Interviewer: The target is glycerol dehydrogenase from Limosilactobacillus: MAAHTFYNAYVKVIGPQRFTHGEIVALGNLFQVTLENDTALINEIRAYYHRVGLPLSLADLGVTQAEQLNSLAEYMAKPDNVRMQSIFPNITATTIRKTLAKLI

The starting minibinder is: HRSREEVRRELKERISYLIALIFEDVADQRRQGRGGGPPPFDEVFPELDVALKLYGVADDDDDDEAALLAALRELVEIIRKHPRLFPRAAAAVR

Folding the sequences together gives this model.
């Protein structure tokens, strides 16, 4: 799933910081449903995450700079990232970056 | 043995991860073409709302280990009750 691709990129590019495995994967789930443009599911997930204190934004995970978004997107778009390419064929760093920007 | 703070952090790690896996499983079911009517999520998950509320309250309390254990137990029970709805979460509680 793309959520684990986001988790791997976050840990590699940013580092886990003080956040739990589940907090990082949780934002990865929001990334994937945002990429799929499932507005109803996005809103439902955000309501539950808000209730329990899971992150709703990249800023909640300490990602505030454009360079961080660019680095995450480039890592996730790597051609050897077989998991990402099998779920979203022809995905580009540009599409990933635009999706990440919606989670600021 | 481990400190109270280490135990509390491990409980929060496990609970947050199970919640993330549940929503990954929900997203999968929506992707598999189960979007023709209300998702089963709303009909199956009143107990999930209870477990999530227990976790939210526990996160605010300084003496929260018993509350975190209760939230984890409720969450595990819901997952085990619905392994076909939550295959990733079910694998994680084995």
């Amino acid at each position: 799933m793309a959520a684990h691709t986001f988790y791997n990129a976050y840990v590699k590019v940013i580092g886990p910081q003080r956040f739990t495995h589940g907090e990082i994967v949780a934002l990865g789930n929001l990334f994937q449903v945002t990429l799929e443009n499932d507005t109803a599911l996005i809103n439902e997930i955000r309501a539950y995450y808000h209730r329990v204190g899971l992150p709703l934004s990249l800023a909640d995970l300490g990602v505030t700079q454009a360079e961080q978004l660019n680095s995450l997107a480039e890592y996730m778009a790597k051609p050897d990232n077989v998991r990402m390419q099998s779920i979203f064929p022809n995905i580009t760093a540009t599409t990933i970056r635009k999706t990440l920007a919606k989670l600021i | 043995h481990r400190s109270r703070e280490e135990v509390r952090r491990e409980l929060k790690e496990r609970i947050s991860y199970l919640i993330a896996l549940i929503f990954e499983d929900v997203a999968d079911q929506r992707r598999q073409g189960r979007g023709g009517g209300p998702p089963p999520f709303d009909e199956v998950f009143p107990e999930l709302d209870v477990a999530l509320k227990l976790y939210g309250v526990a996160d605010d309390d300084d003496d929260d280990e018993a509350a975190l254990l209760a939230a984890l137990r409720e969450l595990v029970e819901i997952i085990r009750k619905h392994p076909r709805l939550f295959p990733r979460a079910a694998a994680a509680v084995r």

Designer: All structures and outcomes here are computed, not measured by experiment.

Interviewer: The first candidate puts glycine in place of the binder's Asp62, a loop residue with no consistent target contact. Does that weaken binding?

Designer: No, predicted binding looks unaffected, probably because glycine doesn't engage the target either. The starting design remains the incumbent.

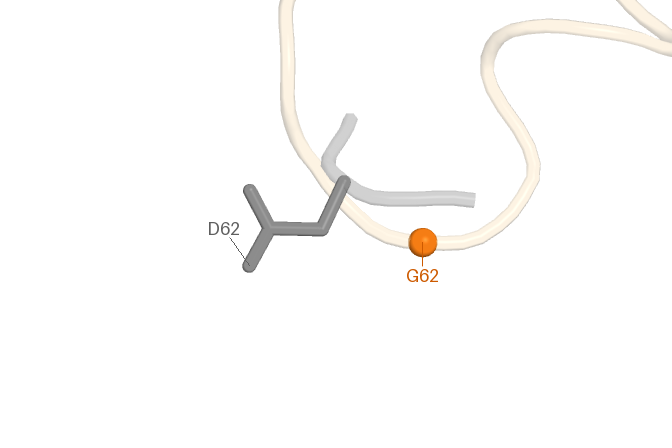
Glycine (orange) in place of Asp62 (gray), with no target residue, otherwise blue, close enough to draw. Each close-up shows one of several predicted models, with close polar atoms joined by dashes; the discussion ignores those that don't recur across predictions.

Interviewer: Gly56, in the binder's second helix, only grazes target Arg51. Is glutamate there an upgrade?

Designer: Yes, a predicted upgrade, and it becomes the incumbent. Glu56 lies against Arg51 and forms a salt bridge, which likely explains the gain, though contacts elsewhere also form and break.

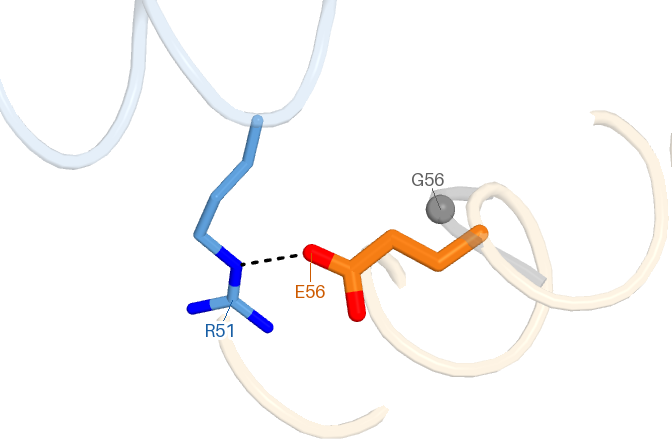
Glutamate in place of Gly56, with target Arg51.

Interviewer: Binder Tyr55 rests on target Val52 and hydrogen-bonds to its backbone. Is aspartate in its place likely to hurt?

Designer: Yes, it likely hurts badly, and no reliable bound arrangement emerges. Aspartate is presumably too short and polar to replace either contact.

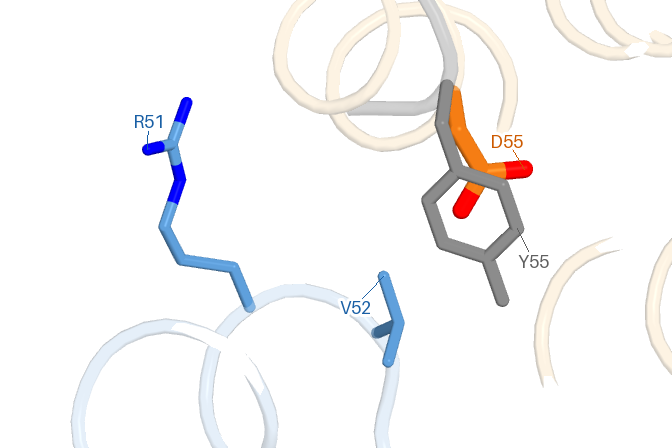
Aspartate in place of Tyr55, with target Arg51 and Val52.

Interviewer: Binder Asp49, in the same helix, forms a salt bridge with target Arg51. Does serine there weaken binding?

Designer: Yes, predicted binding falls sharply, and the binder's placement becomes uncertain. A short, neutral serine cannot supply the charge pairing, which is the probable cause.

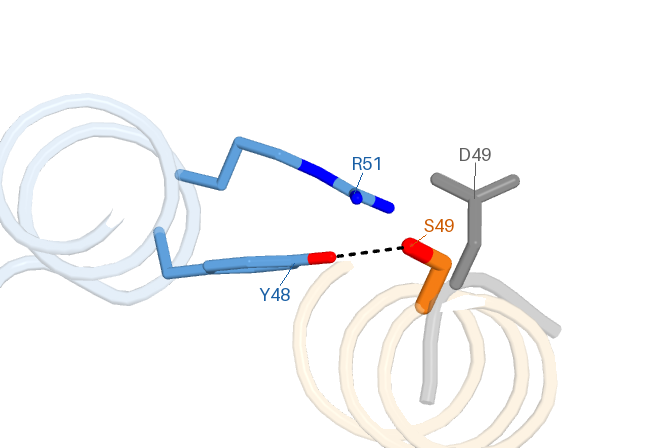
Serine in place of Asp49, with target Tyr48 and Arg51.

Interviewer: In the binder's first helix, Tyr17 lies against target His21 and Gly22. Is leucine an upgrade over the incumbent?

Designer: No, it's a predicted sideways move, so tyrosine stays. Leucine only brushes those residues, suggesting that the ring's packing contributes little.

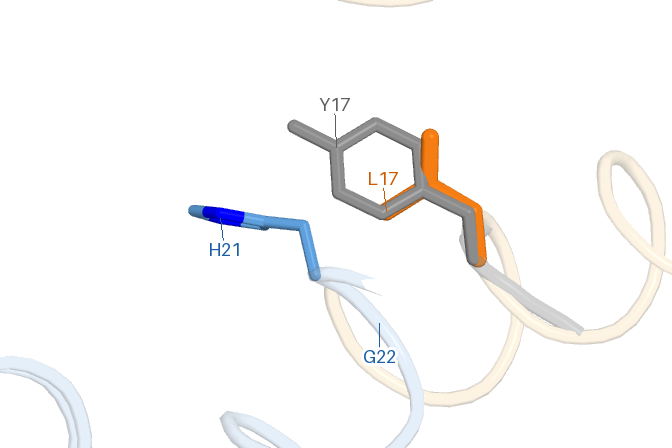
Leucine in place of Tyr17, with target His21 and Gly22.

Interviewer: Binder Ala20 nestles against target Gly22 and Ala26, with a backbone hydrogen bond to target Asn29. Would leucine there hurt the interaction?

Designer: Yes, it's expected to hurt severely, leaving no trustworthy model of the complex. The helices probably approach too closely here to admit a bulky side chain.

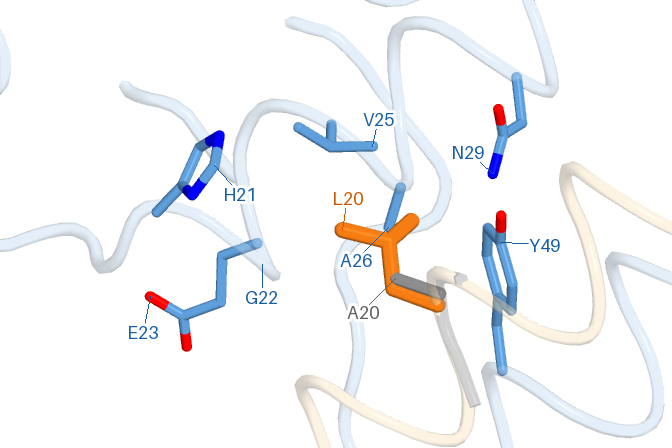
Leucine in place of Ala20, with target residues including Gly22, Val25, Ala26 and Asn29.

Interviewer: Back at the binder's contact with target His21 and Gly22, does glutamate in place of Tyr17 weaken binding?

Designer: No, it strengthens predicted binding, and joins Glu56 in the incumbent. Glu17 hydrogen-bonds to His21 and the backbone of Gly22. This spot seems to reward a well-placed acceptor more than nonpolar packing.

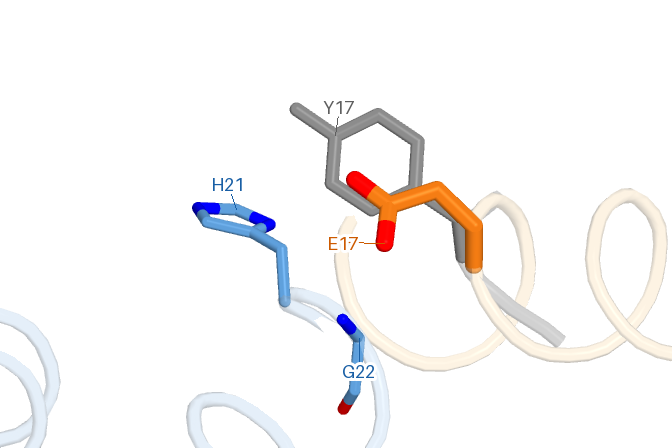
Glutamate in place of Tyr17, with target His21 and Gly22.

Interviewer: Leu52, in the binder's second helix, touches target Tyr48, Arg51 and Val52. Is glutamate there an upgrade?

Designer: No, it's a steep predicted downgrade, with no dependable binding geometry. Despite the nearby arginine, burying a charge against tyrosine and valine is probably too costly.

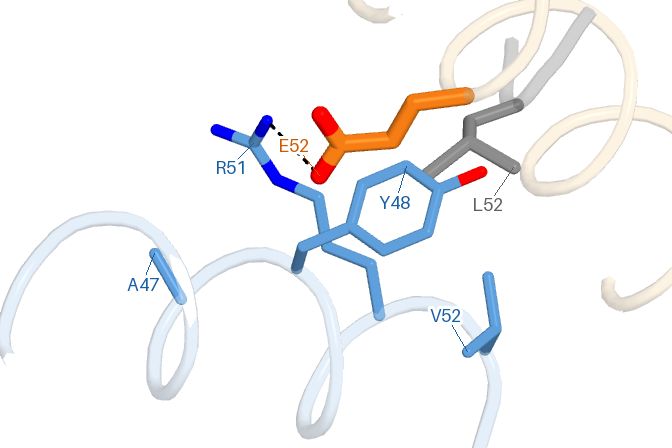
Glutamate in place of Leu52, with target Ala47, Tyr48, Arg51 and Val52.

Interviewer: Phe23, in the binder's first helix, sits among target Ile45, Tyr48 and Tyr49. Is leucine likely to hurt?

Designer: Yes, it likely hurts greatly, and the binder can't be placed with confidence. Leucine is hydrophobic too, so this patch appears to need the ring's size and flat shape.

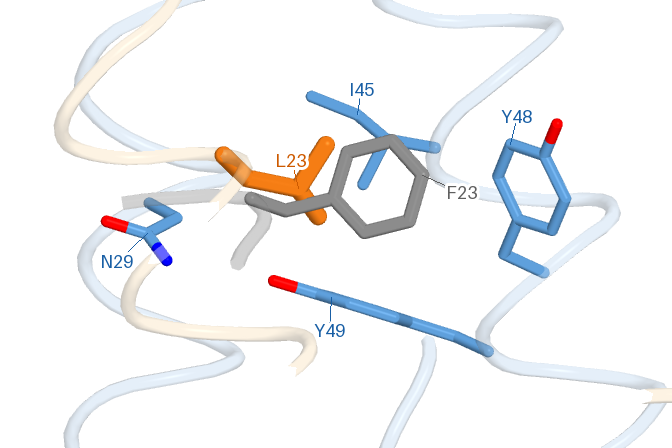
Leucine in place of Phe23, with target Asn29, Ile45, Tyr48 and Tyr49.

Interviewer: Leu48, in the binder's second helix, leans on target Tyr48. Does tryptophan in place of that leucine weaken binding?

Designer: Yes, the predicted loss is large, and no convincing complex results. The double ring may be too big for the space.

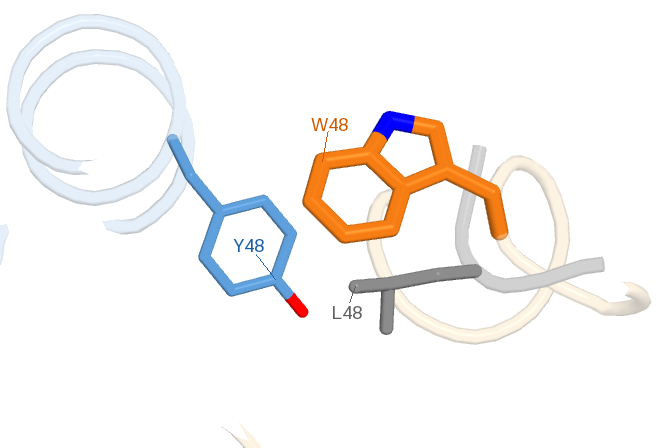
Tryptophan in place of Leu48, with target Tyr48.

Interviewer: Is leucine in place of binder Glu56, which pairs with target Arg51, an upgrade?

Designer: No, it's a major predicted downgrade, with the binding mode unresolved. Losing the salt bridge probably matters, but glycine managed without it, so nonpolar bulk may carry its own penalty here.

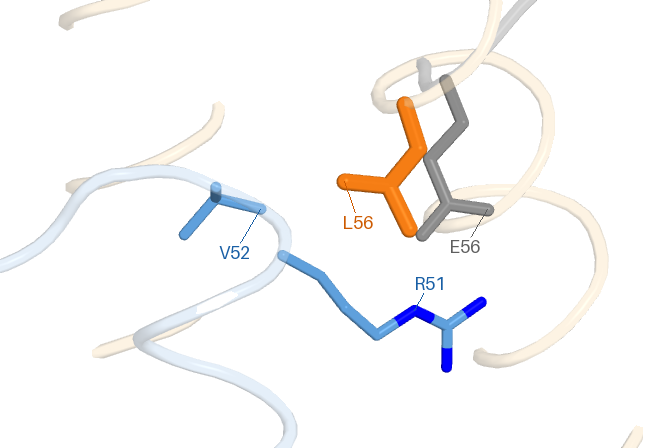
Leucine in place of Glu56, with target Arg51 and Val52.

Interviewer: Nearby, binder Lys53 just skims target Arg51. Is arginine in its place likely to hurt?

Designer: No, the predicted interaction stays about the same, and lysine is retained. Arginine keeps both the charge and the marginal contact, which is presumably why little changes.

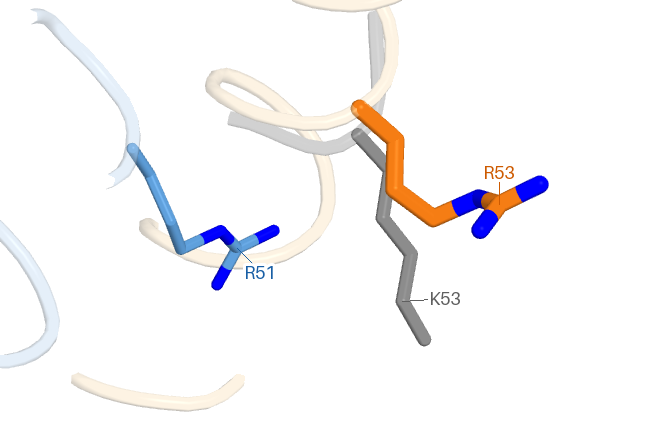
Arginine in place of Lys53, with target Arg51.

Interviewer: Does tyrosine in place of binder Leu48, again at the contact with target Tyr48, weaken binding?

Designer: Yes, modelled binding is far weaker, and where the binder sits is unclear. Together with tryptophan, this suggests that large aromatics fit poorly here.

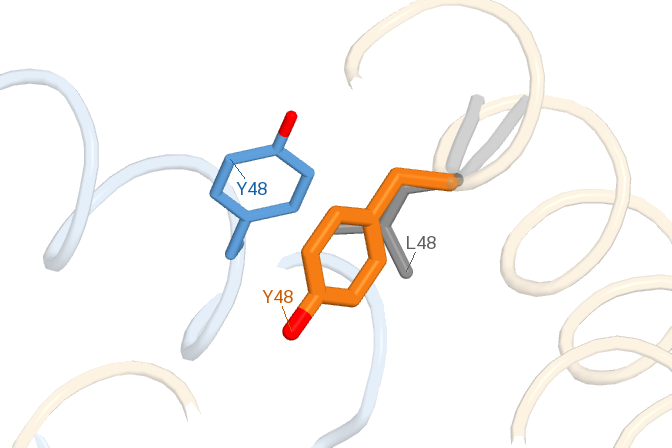
Tyrosine in place of binder Leu48, with the target's own Tyr48.

Interviewer: Asp28, in the binder's first helix, touches target Met1. Is isoleucine there an upgrade?

Designer: No, it's computed as a sideways move, so aspartate stays. Isoleucine also touches Met1, a contact that seems indifferent to this change in polarity.

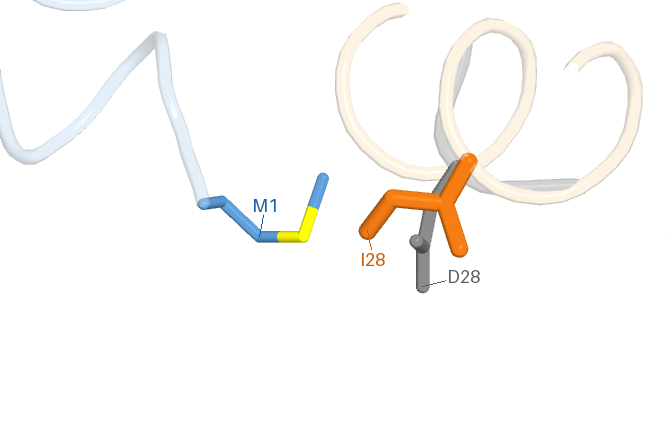
Isoleucine in place of Asp28, with target Met1.

Interviewer: Binder Glu17 hydrogen-bonds to target His21 and Gly22. Would asparagine in its place hurt?

Designer: Yes, it's predicted to hurt a great deal. Asparagine scarcely reaches either residue, and binder Ala20 loses its contact with Gly22. Glutamate's length and charge likely matter, though the lost bonds may not explain so large a drop, since tyrosine and leucine lack them too.

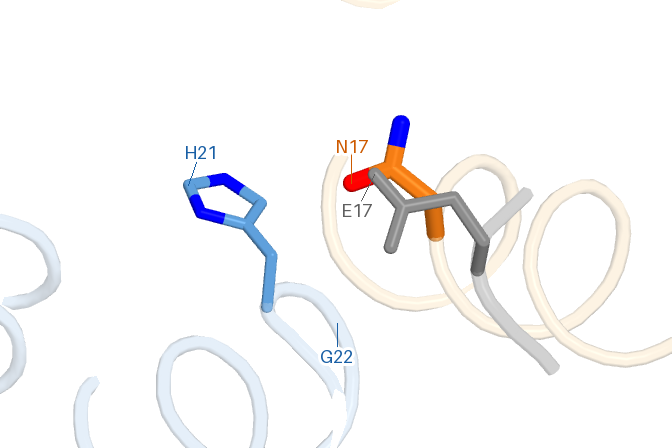
Asparagine in place of Glu17, with target His21 and Gly22.

Interviewer: Binder Asp49 now hydrogen-bonds to target Tyr48 besides pairing with target Arg51. Does asparagine there weaken binding?

Designer: Yes, predicted binding drops steeply. Both interactions go, leaving a glancing contact with Arg51. Asparagine is nearly aspartate's size, so this result, alongside serine's, points to the negative charge.

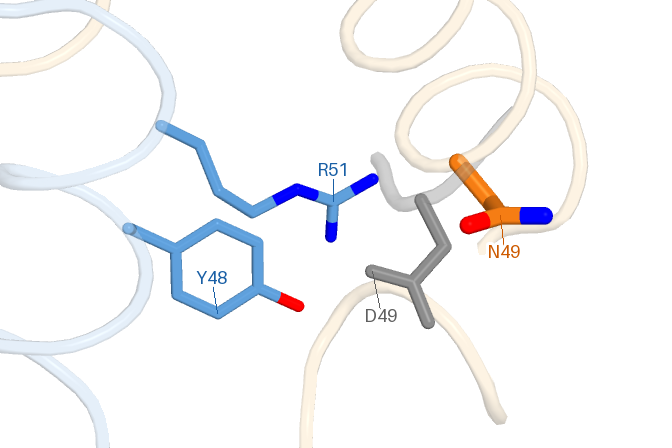
Asparagine in place of Asp49, with target Tyr48 and Arg51.

Interviewer: The next candidate has valine in place of binder Ile19, which touches target Tyr49, Val52 and Leu54, plus alanine in place of binder Leu52, which touches target Tyr48, Arg51 and Val52. Is the pair an upgrade?

Designer: Yes, it's a predicted upgrade, and both substitutions are kept. Val19 meets target Tyr48, Tyr49 and Leu54, while Ala52 retains Tyr48 and Arg51. Elsewhere in the binder, Ala20 gains target Val25, Leu48 adds a backbone hydrogen bond to target Tyr48, Asp28 trades target Met1 for a hydrogen bond to Gln32, and Ser16 loses target Leu54. Smaller side chains may let the helices settle more snugly, but neither substitution can be credited alone.

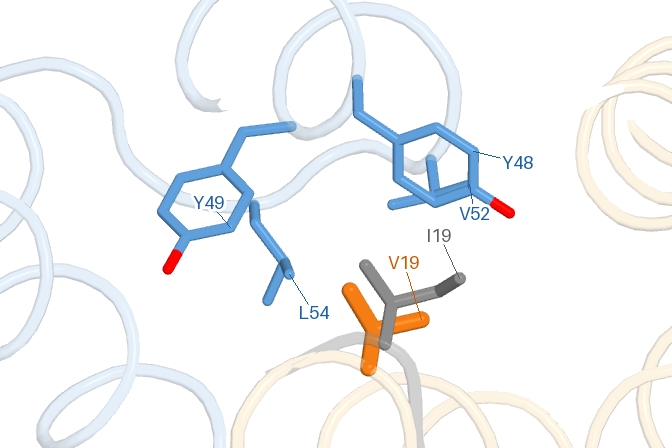
Valine in place of Ile19, with target Tyr48, Tyr49, Val52 and Leu54.

Interviewer: Which design comes out best overall?

Designer: That one, carrying Glu17, Val19, Ala52 and Glu56. Its predicted binding is far better than the starting design's, and its interface is modelled with confidence: HRSREEVRRELKERISELVALIFEDVADQRRQGRGGGPPPFDEVFPELDVAAKLYEVADDDDDDEAALLAALRELVEIIRKHPRLFPRAAAAVR

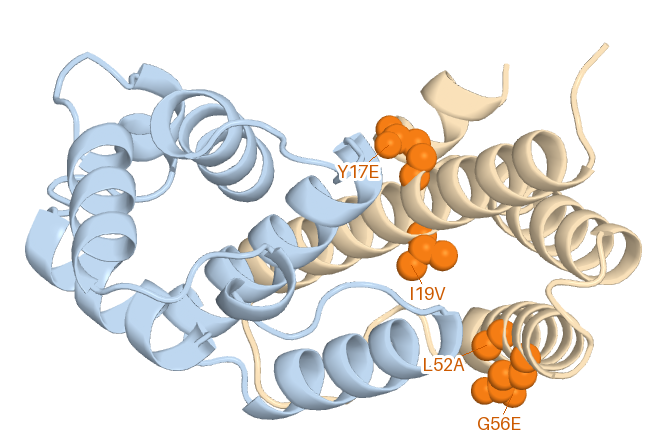
The final complex, with the target pale blue, the binder pale orange and the side chains that differ from the start as orange spheres.

Interviewer: What does this target want from a binder?

Designer: On the binder's first helix, the predictions favor glutamate at 17 to hydrogen-bond with target His21 and Gly22, a small alanine at 20 against target Gly22, Val25 and Ala26, and phenylalanine at 23 against target Ile45, Tyr48 and Tyr49.

On the second helix, they favor acidic side chains at 49 and 56 to pair with target Arg51, leucine at 48 against target Tyr48, and tyrosine at 55 to reach target Val52. Binder positions 19 and 52 do better with smaller nonpolar residues, at least as a pair.

They disfavor extra bulk at binder positions 20 and 48, a smaller aliphatic residue at 23, acids at 52 and 55, and neutral replacements for the acids at 17, 49 and 56. The substitutions tried at 28, 53 and 62 make little predicted difference.